# Designing a minibinder along the strand edge of a tail terminator

A tryptophan projects from a helix of the Rhodobacterales tail terminator protein, next to an exposed β-strand. Two arginines, several aliphatic side chains and a glycine-containing loop complete the site, where a 92-residue minibinder is modelled.

Target sequence: MADAADAVVNEVVSVAQSLGLPVEIDRPYDFDEEELPLVVVHTQDEELIDEEGMPREAWDVTWRIAPVIEVWVRADDPLTIRSTLSGHWSTLRTAIRDSNILSLVRGGSRPGLVKKKEEIEGRPGLAGFSVEIECEIERD

Starting binder sequence: GVKVNNMLVITDEDDGVDVEMVADADSSDGVKEVKLNLDITPGKDGYFYVVAEVKDEDGNITKIEEKLPSDFDVKDPDEILDLSKEIIKQAQ

The predicted pose of the binder on its target:
Amino acid sequence: MADAADAVVNEVVSVAQSLGLPVEIDRPYDFDEEELPLVVVHTQDEELIDEEGMPREAWDVTWRIAPVIEVWVRADDPLTIRSTLSGHWSTLRTAIRDSNILSLVRGGSRPGLVKKKEEIEGRPGLAGFSVEIECEIERD
Amino acid sequence: GVKVNNMLVITDEDDGVDVEMVADADSSDGVKEVKLNLDITPGKDGYFYVVAEVKDEDGNITKIEEKLPSDFDVKDPDEILDLSKEIIKQAQ
Repeated sequence: MADAADAVVNEVVSVAQSLGLPVEIDRPYDFDEEELPLVVVHTQDEELIDEEGMPREAWDVTWRIAPVIEVWVRADDPLTIRSTLSGHWSTLRTAIRDSNILSLVRGGSRPGLVKKKEEIEGRPGLAGFSVEIECEIERD
Repeated sequence: GVKVNNMLVITDEDDGVDVEMVADADSSDGVKEVKLNLDITPGKDGYFYVVAEVKDEDGNITKIEEKLPSDFDVKDPDEILDLSKEIIKQAQ
């Protein structure tokens, strides 16, 4: 993936760092409660697929990438988990709005889509959420 | 008219929609770039409400607040786009 994808990923990492929590990149799900709180940025875009049925000239291919920010906290107290995660989401939402992501995504028929997802499958003792940042970029 | 250059839609399943947009808009002085920040939130009366700011190249900010029609579909990207363009037009 060219410089445009690197720029988006770098900005997403910067957004994740705004939480002031430890941030790791592409860390597999191998951590436990002692390492929390933890933010993981997944940069994988191996499943980037152009739209079907729209053949394009090679230099005009539009790529879709979707970095993911995961926020993990200890699930020690059900009452504080919700407020903690809500606070982190509020911080991330503001950071995304204030970030350079908007200038990096291609406009036109497809906006960049930021989707907060509540469900993160995990084991007992962990709680979290993920934010998918789906962006279209143009490959030069 | 309004030409969208960049657009980002931020959704939280239950809490509404944020829109960030950079667009070129027609004005009395020609075509100018504007930046839109728009929040759509549910009210207790079952209607959605918009709070928006449109910032022009000179840094002037126009604030627009309105109650959306009862049939506005916050999950429809075309309606969100049309609303965003209309708010920019109102700010001109």

All structures and outcomes here are computed predictions, and none has been confirmed by experiment.

In the starting design, the binder's first strand pairs with the target's strand through backbone hydrogen bonds to G112, V114 and K116. Binder L8 and I10 face hydrophobic target side chains, while binder D18, E20 and D39 form salt bridges with target R97. Throughout, residues numbered 89 or higher belong to the target, and lower numbers to the binder.

## Trial 1: Position 6

Changing N to H at position 6 is expected to reduce affinity. N6, in the first strand, hydrogen-bonds to the backbone of target L102 and V105. Histidine keeps the V105 bond and lies against L102 and R106, but loses the bond to L102. The amide probably matches this stretch of backbone better than a ring does.

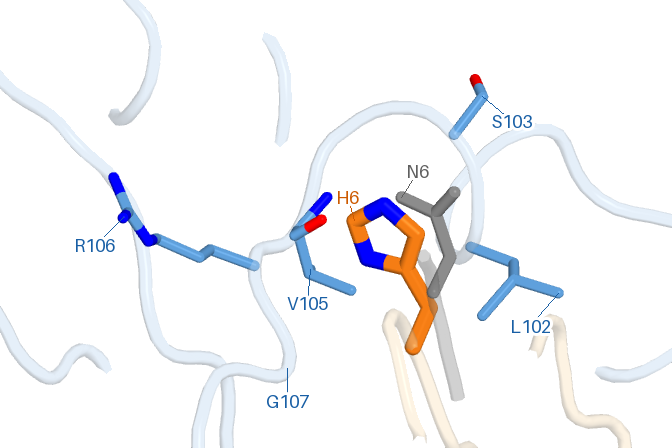
N to H at position 6 near target L102, V105 and R106, with the old side chain gray, the new one orange and target residues blue. The close-ups each come from a single predicted structure, whose polar contacts are dashed; the description keeps to bonds found in a majority of the models.

## Trial 2: Positions 7 and 22

With M to A at position 7 and V to I at position 22, the design is predicted to bind better. In the first strand, A7 keeps the backbone bond to target G112 and the contact with P111, and also meets G107. In the second, I22 rests on target L102, which the shorter valine only grazes. Binder D15 gains a salt bridge to R93 as well.

Either substitution could be responsible, and both are carried forward in the best design so far.

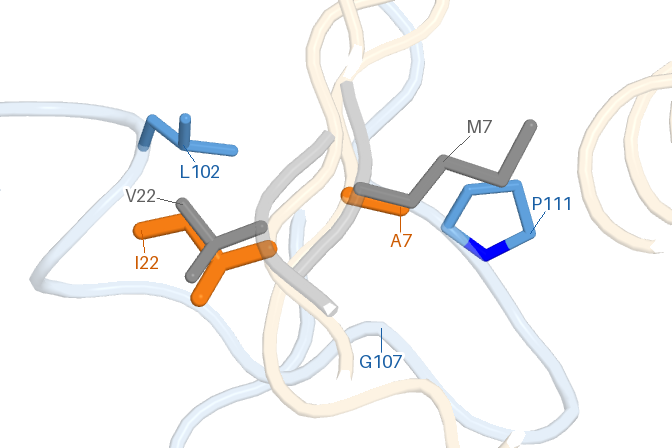
M to A at position 7 and V to I at position 22, with target L102, G107 and P111.

## Trial 3: Position 18

D to Y at position 18 leaves predicted affinity about the same, and D18 is retained. This second-strand aspartate forms salt bridges with target R93 and R97, whereas tyrosine simply lies against R97. The T11 backbone bond to K116 and the D15 bridge to R93 also disappear. Contact between the aromatic ring and the arginine may offset these losses.

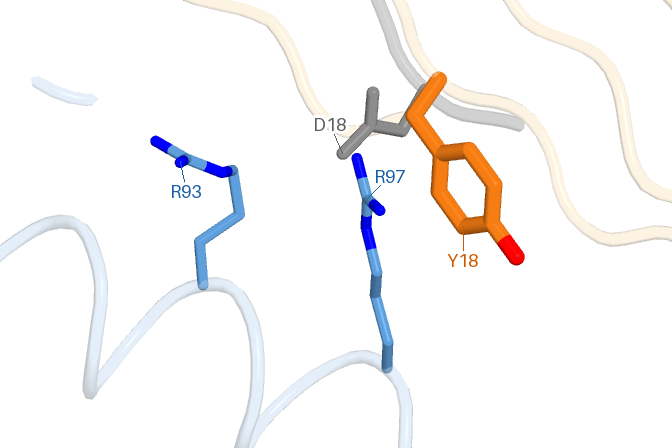
D to Y at position 18, beside target R93 and R97.

## Trial 4: Position 8

The variant with L to Y at position 8 is predicted to bind far worse. L8 extends from the first strand to target I101, G112 and V114. With tyrosine, the binder cannot be placed reliably. A long, rigid side chain with a polar tip is probably a poor match for this hydrophobic recess.

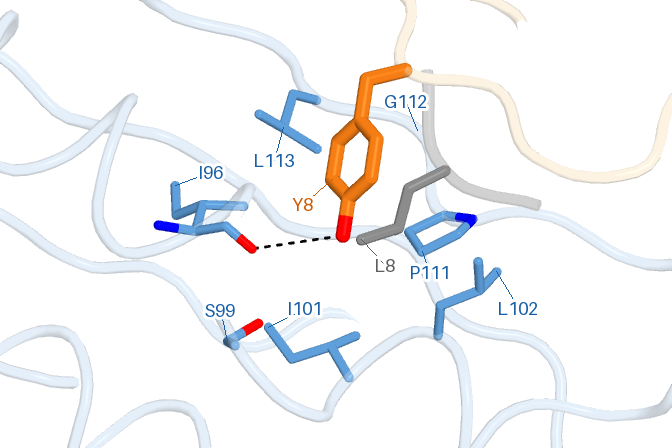
L to Y at position 8, among target I96, I101, L102 and G112.

## Trial 5: Position 7

A to V at position 7 is expected to reduce affinity. Valine preserves the bond to target G112 and the P111 contact, but both it and binder V4 lose touch with G107, and the D15 bridge to R93 breaks. The branched side chain may hold the strand away from the target loop.

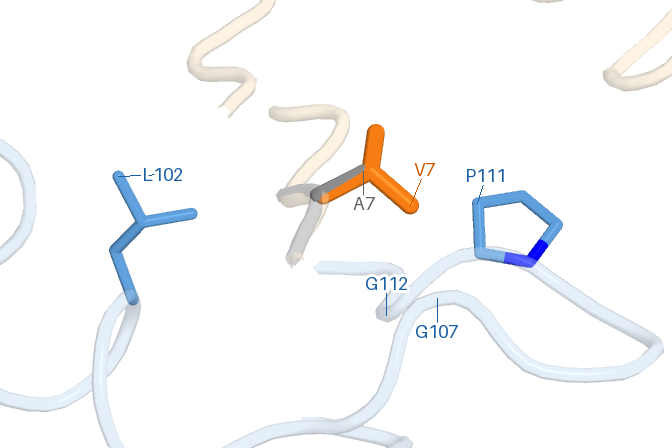
A to V at position 7, with target G107, P111 and G112.

## Trial 6: Position 12

A large drop in predicted affinity follows D to V at position 12. D12, at the end of the first strand, sits against target W89 and hydrogen-bonds to it. The variant yields no dependable complex. Valine has neither charge nor side-chain hydrogen bonding, which suggests that this spot needs polarity despite its aromatic neighbour.

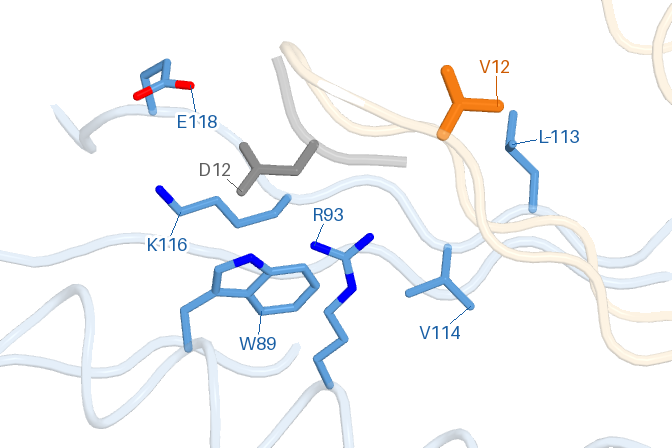
D to V at position 12, with the variant overlaid on the earlier design's pose near target W89, R93 and K116.

## Trial 7: Position 11

With T to K at position 11, the binder is predicted to bind far worse. T11 pairs with the backbone of target V114 and K116 and makes a further hydrogen bond to the V114 backbone. The lysine variant's placement is uncertain. Loss of the short, strand-favouring hydroxyl side chain could matter, as could a new positive charge near target K115.

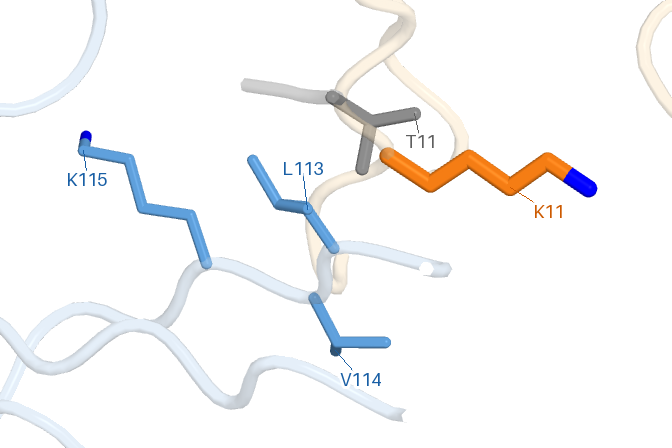
T to K at position 11, alongside target L113, V114 and K115.

## Trial 8: Positions 5 and 19

Together, N to H at position 5 and V to Q at position 19 are expected to reduce affinity sharply. First-strand N5 makes a backbone bond to target G107, while second-strand V19 only brushes R97. No trustworthy arrangement emerges for the variant, and the original contacts do not reveal which substitution does the harm.

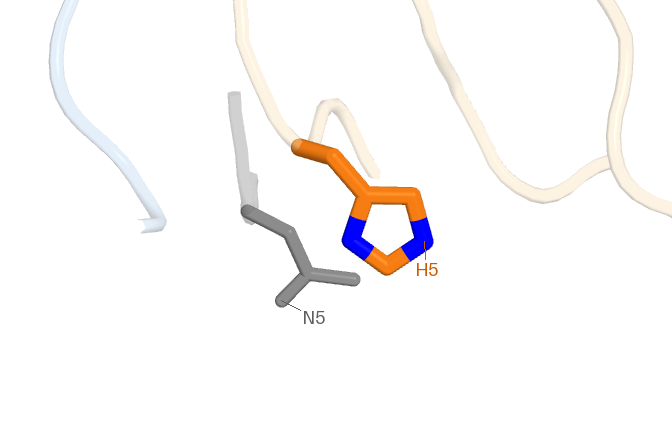
N to H at position 5, with no target residue near enough to be drawn.

## Trial 9: Position 13

E to D at position 13 gives a design predicted to bind far worse. E13, in the loop after the first strand, lies against target E118 despite their like charges. Aspartate makes only glancing contact with K115, K116 and K117. Binder V4, V9 and D15 also lose contacts with G108, L113 and R93, respectively. Since the charge is unchanged, side-chain reach is the likely issue.

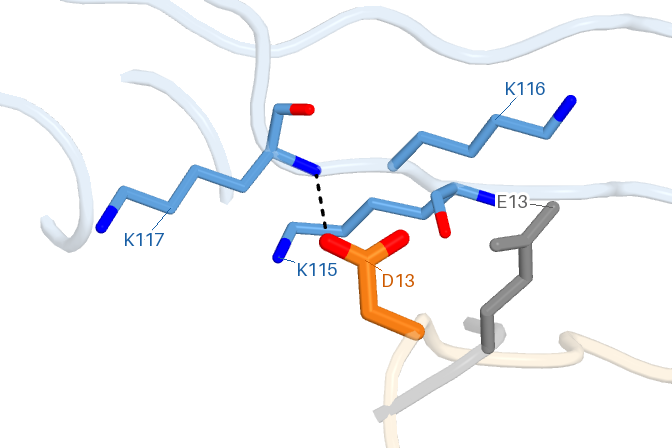
E to D at position 13, with the old binder overlaid on the new pose beside target K115, K116 and K117.

## Trial 10: Position 14

Predicted affinity is essentially unchanged by D to E at position 14, so D14 stays. Neither side chain makes a lasting contact with the target from this loop position, which probably explains why length matters so little here.

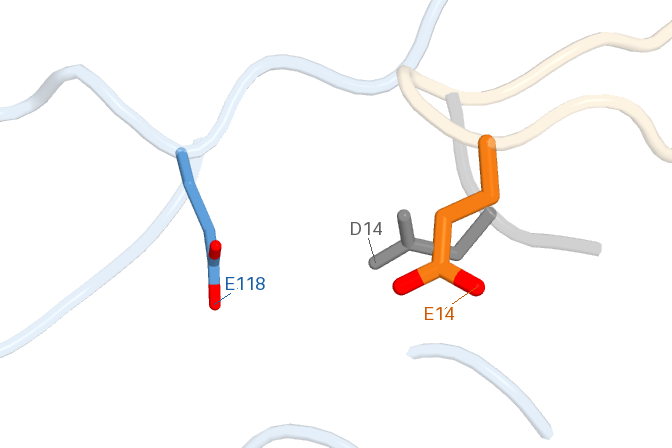
D to E at position 14, with target E118.

## Trial 11: Position 7

A to I at position 7 is expected to reduce affinity greatly. Isoleucine keeps the contacts with target P111 and G112 but loses G107. Binder V4 parts from G107 and G108, and I10 from R97. The penalty exceeds that of valine, consistent with a larger branched side chain crowding the loop more.

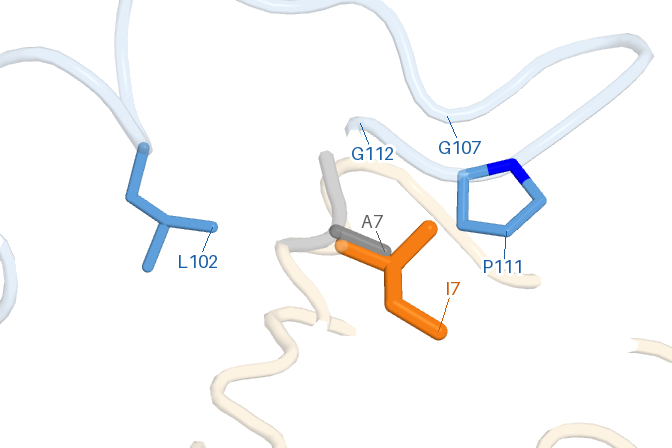
A to I at position 7, with target G107, P111 and G112.

## Trial 12: Position 16

G to N at position 16 is expected to enhance affinity, and N16 joins the best design so far. Old and new residues alike only skim target R93 from the second strand, so direct contact does not explain the gain.

Elsewhere, binder E13 settles against target K116 and forms a salt bridge. The V9 contact with L113, the D12 hydrogen bond to W89 and the D15 bridge to R93 are lost. Replacing a flexible glycine may reshape the adjoining loop in favour of E13.

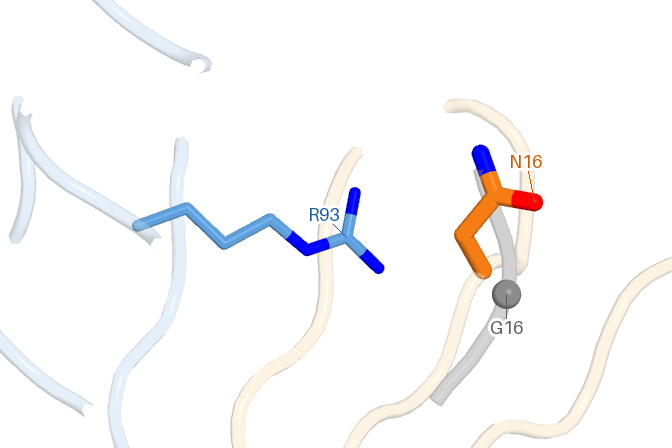
G to N at position 16, near target R93.

## Trial 13: Positions 6 and 10

A design combining N to Y at position 6 with I to F at position 10 is predicted to bind far worse. N6 bonds to the backbone of target L102 and V105, and I10 nestles among W89, R97 and V114. The variant has no well-defined position on the target. Either ring might obstruct pairing of the first strand, but their effects cannot be separated.

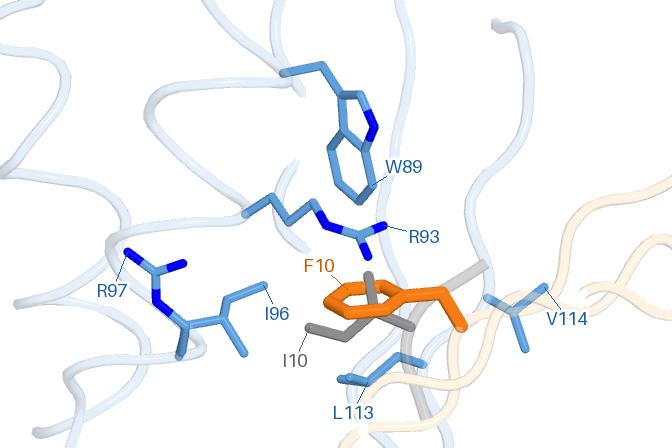
I to F at position 10, among target W89, I96, R97 and V114.

## Trial 14: Positions 6 and 10

Pairing N to Y at position 6 with I to K at position 10 is expected to reduce affinity severely. Again the complex cannot be modelled with confidence. Lysine would bring a charge to the hydrophobic surface of target W89 and V114, which is usually costly. However, both this variant and the previous one contain Y6, so neither isolates position 10.

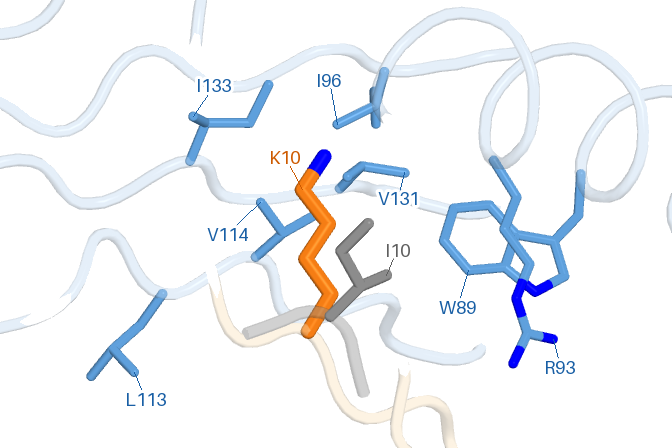
I to K at position 10, with the variant overlaid on the earlier design's pose near target W89, I96 and V114.

## Trial 15: Position 8

After L to V at position 8, the design is predicted to bind far worse. Valine touches target L102 in place of I101, G112 and V114, and binder I10 loses contact with R97. Valine appears too short for the recess and tyrosine too large or polar, so shape seems to matter along with hydrophobicity.

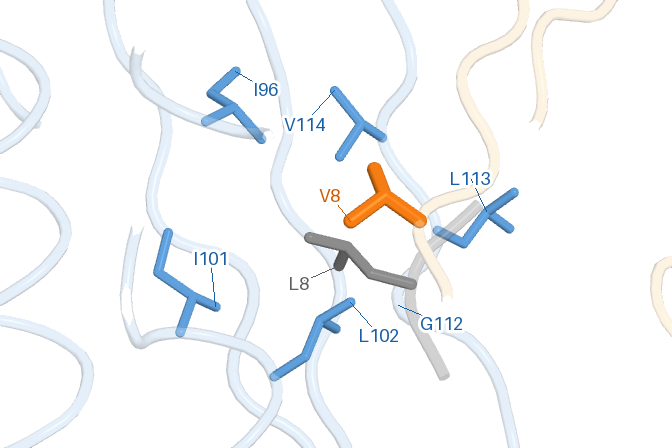
L to V at position 8, with target I101, L102, G112 and V114.

## Trial 16: Position 7

A to I at position 7, now in the presence of N16, again causes a steep fall in predicted affinity. The residue's own contacts with target P111 and G112 persist. However, binder N5 and N6 lose hydrogen bonds to G107 and V105, respectively, and binder L81 leaves P111. The extra bulk seems to act by displacing its neighbours.

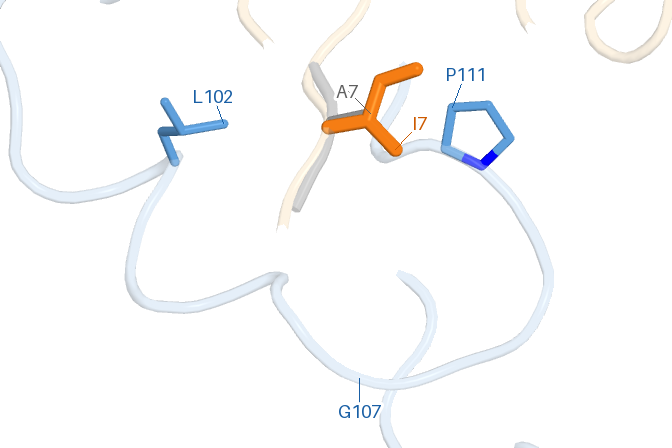
A to I at position 7, with target L102, G107 and P111.

## Trial 17: Position 21

M to L at position 21 is predicted to make little difference to binding and is not carried forward. Second-strand M21 has no persistent target contact, and leucine scarcely reaches L102. Binder E13 no longer sits close to the like charge of E118, without evident benefit.

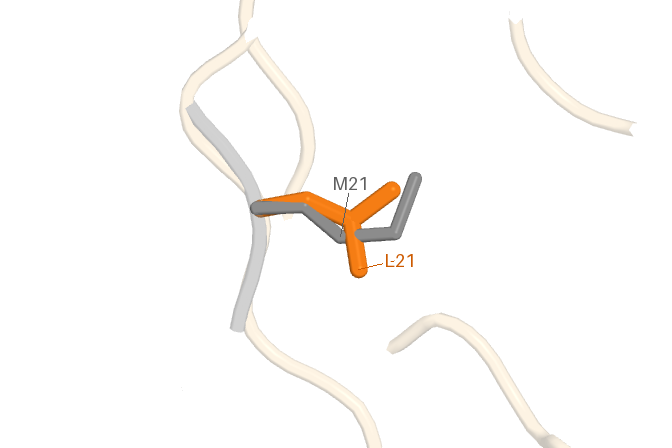
M to L at position 21, with no target residue within drawing range.

## Trial 18: Positions 6 and 11

N to W at position 6 with T to M at position 11 is expected to reduce affinity drastically. The original polar side chains hydrogen-bond to the target backbone, N6 at L102 and V105 and T11 at V114. With both replaced, no reliable binding geometry is found. The bulkier residues probably cannot reproduce those bonds, though the share of each is unknown.

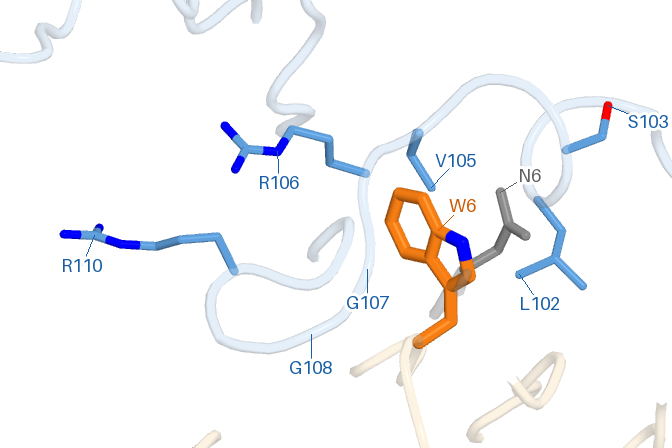
N to W at position 6, with the variant overlaid on the earlier design's pose near target L102, V105 and R106.

## Trial 19: Position 20

With E to L at position 20, the design is predicted to bind better, and the substitution is kept. Second-strand E20 lies against target R97 and L102 and forms a salt bridge with R97. Leucine gives up the bridge but still touches both residues. Binder N37 gains a hydrogen bond to R97, while I10 loses contact with it.

Leucine plausibly suits L102 and the aliphatic stem of R97, whose charge is still met by binder D18 and D39.

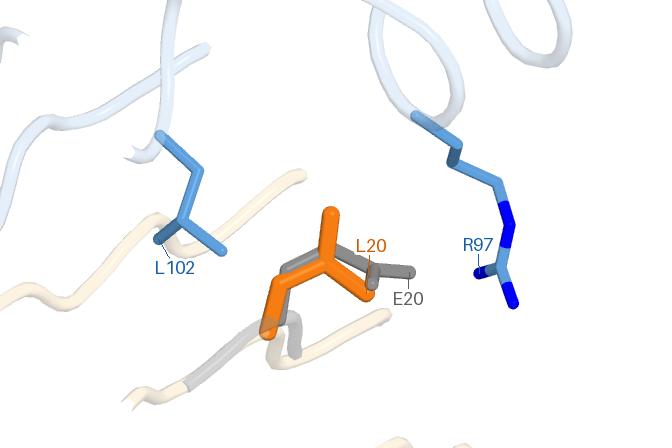
E to L at position 20, against target R97 and L102.

## The resulting design

The best design overall carries M to A at position 7, G to N at position 16, E to L at position 20 and V to I at position 22. It is predicted to bind far better than the start, and its interface is modelled with confidence.

Final binder sequence: GVKVNNALVITDEDDNVDVLMIADADSSDGVKEVKLNLDITPGKDGYFYVVAEVKDEDGNITKIEEKLPSDFDVKDPDEILDLSKEIIKQAQ

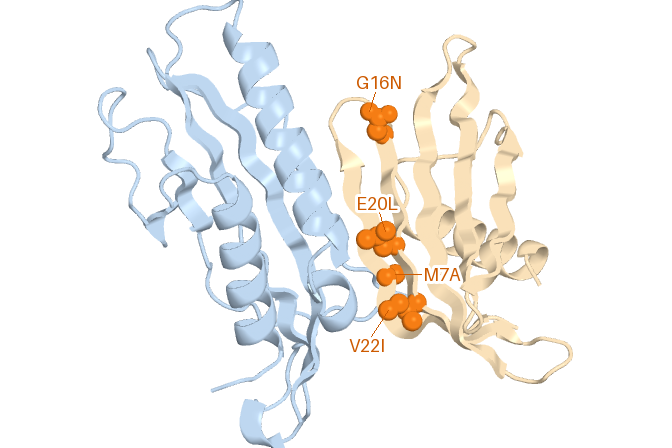
The whole final complex, with the target pale blue, the binder pale orange and side chains that differ from the start as orange spheres.

## What this target wants from a binder

The predictions favour a strand whose backbone at positions 5, 7, 9 and 11 bonds to target G107, G112, V114 and K116. Along it, they prefer asparagine at 6 for hydrogen bonds to the target backbone, a small alanine at 7 beside the loop, and leucine at 8 against I101 and V114. Isoleucine at 10 covers W89, I96 and V114, although it is never varied alone. Threonine is favoured at 11, aspartate at 12 beside W89 and R93, and glutamate at 13 to reach K116.

On the second strand, the favoured design has asparagine at 16 and aliphatic residues at 20 and 22 over target L102. Binder D18, N37 and D39 supply polar partners for R97. Positions 14, 18 and 21 each tolerate the one substitution tried.

The predictions disfavour β-branched residues at 7, valine or tyrosine at 8, rings at 6, lysine at 11, valine at 12 and a shorter acid at 13. Overall, they favour a closely fitted first strand, with added hydrophobic contact beside it at target L102.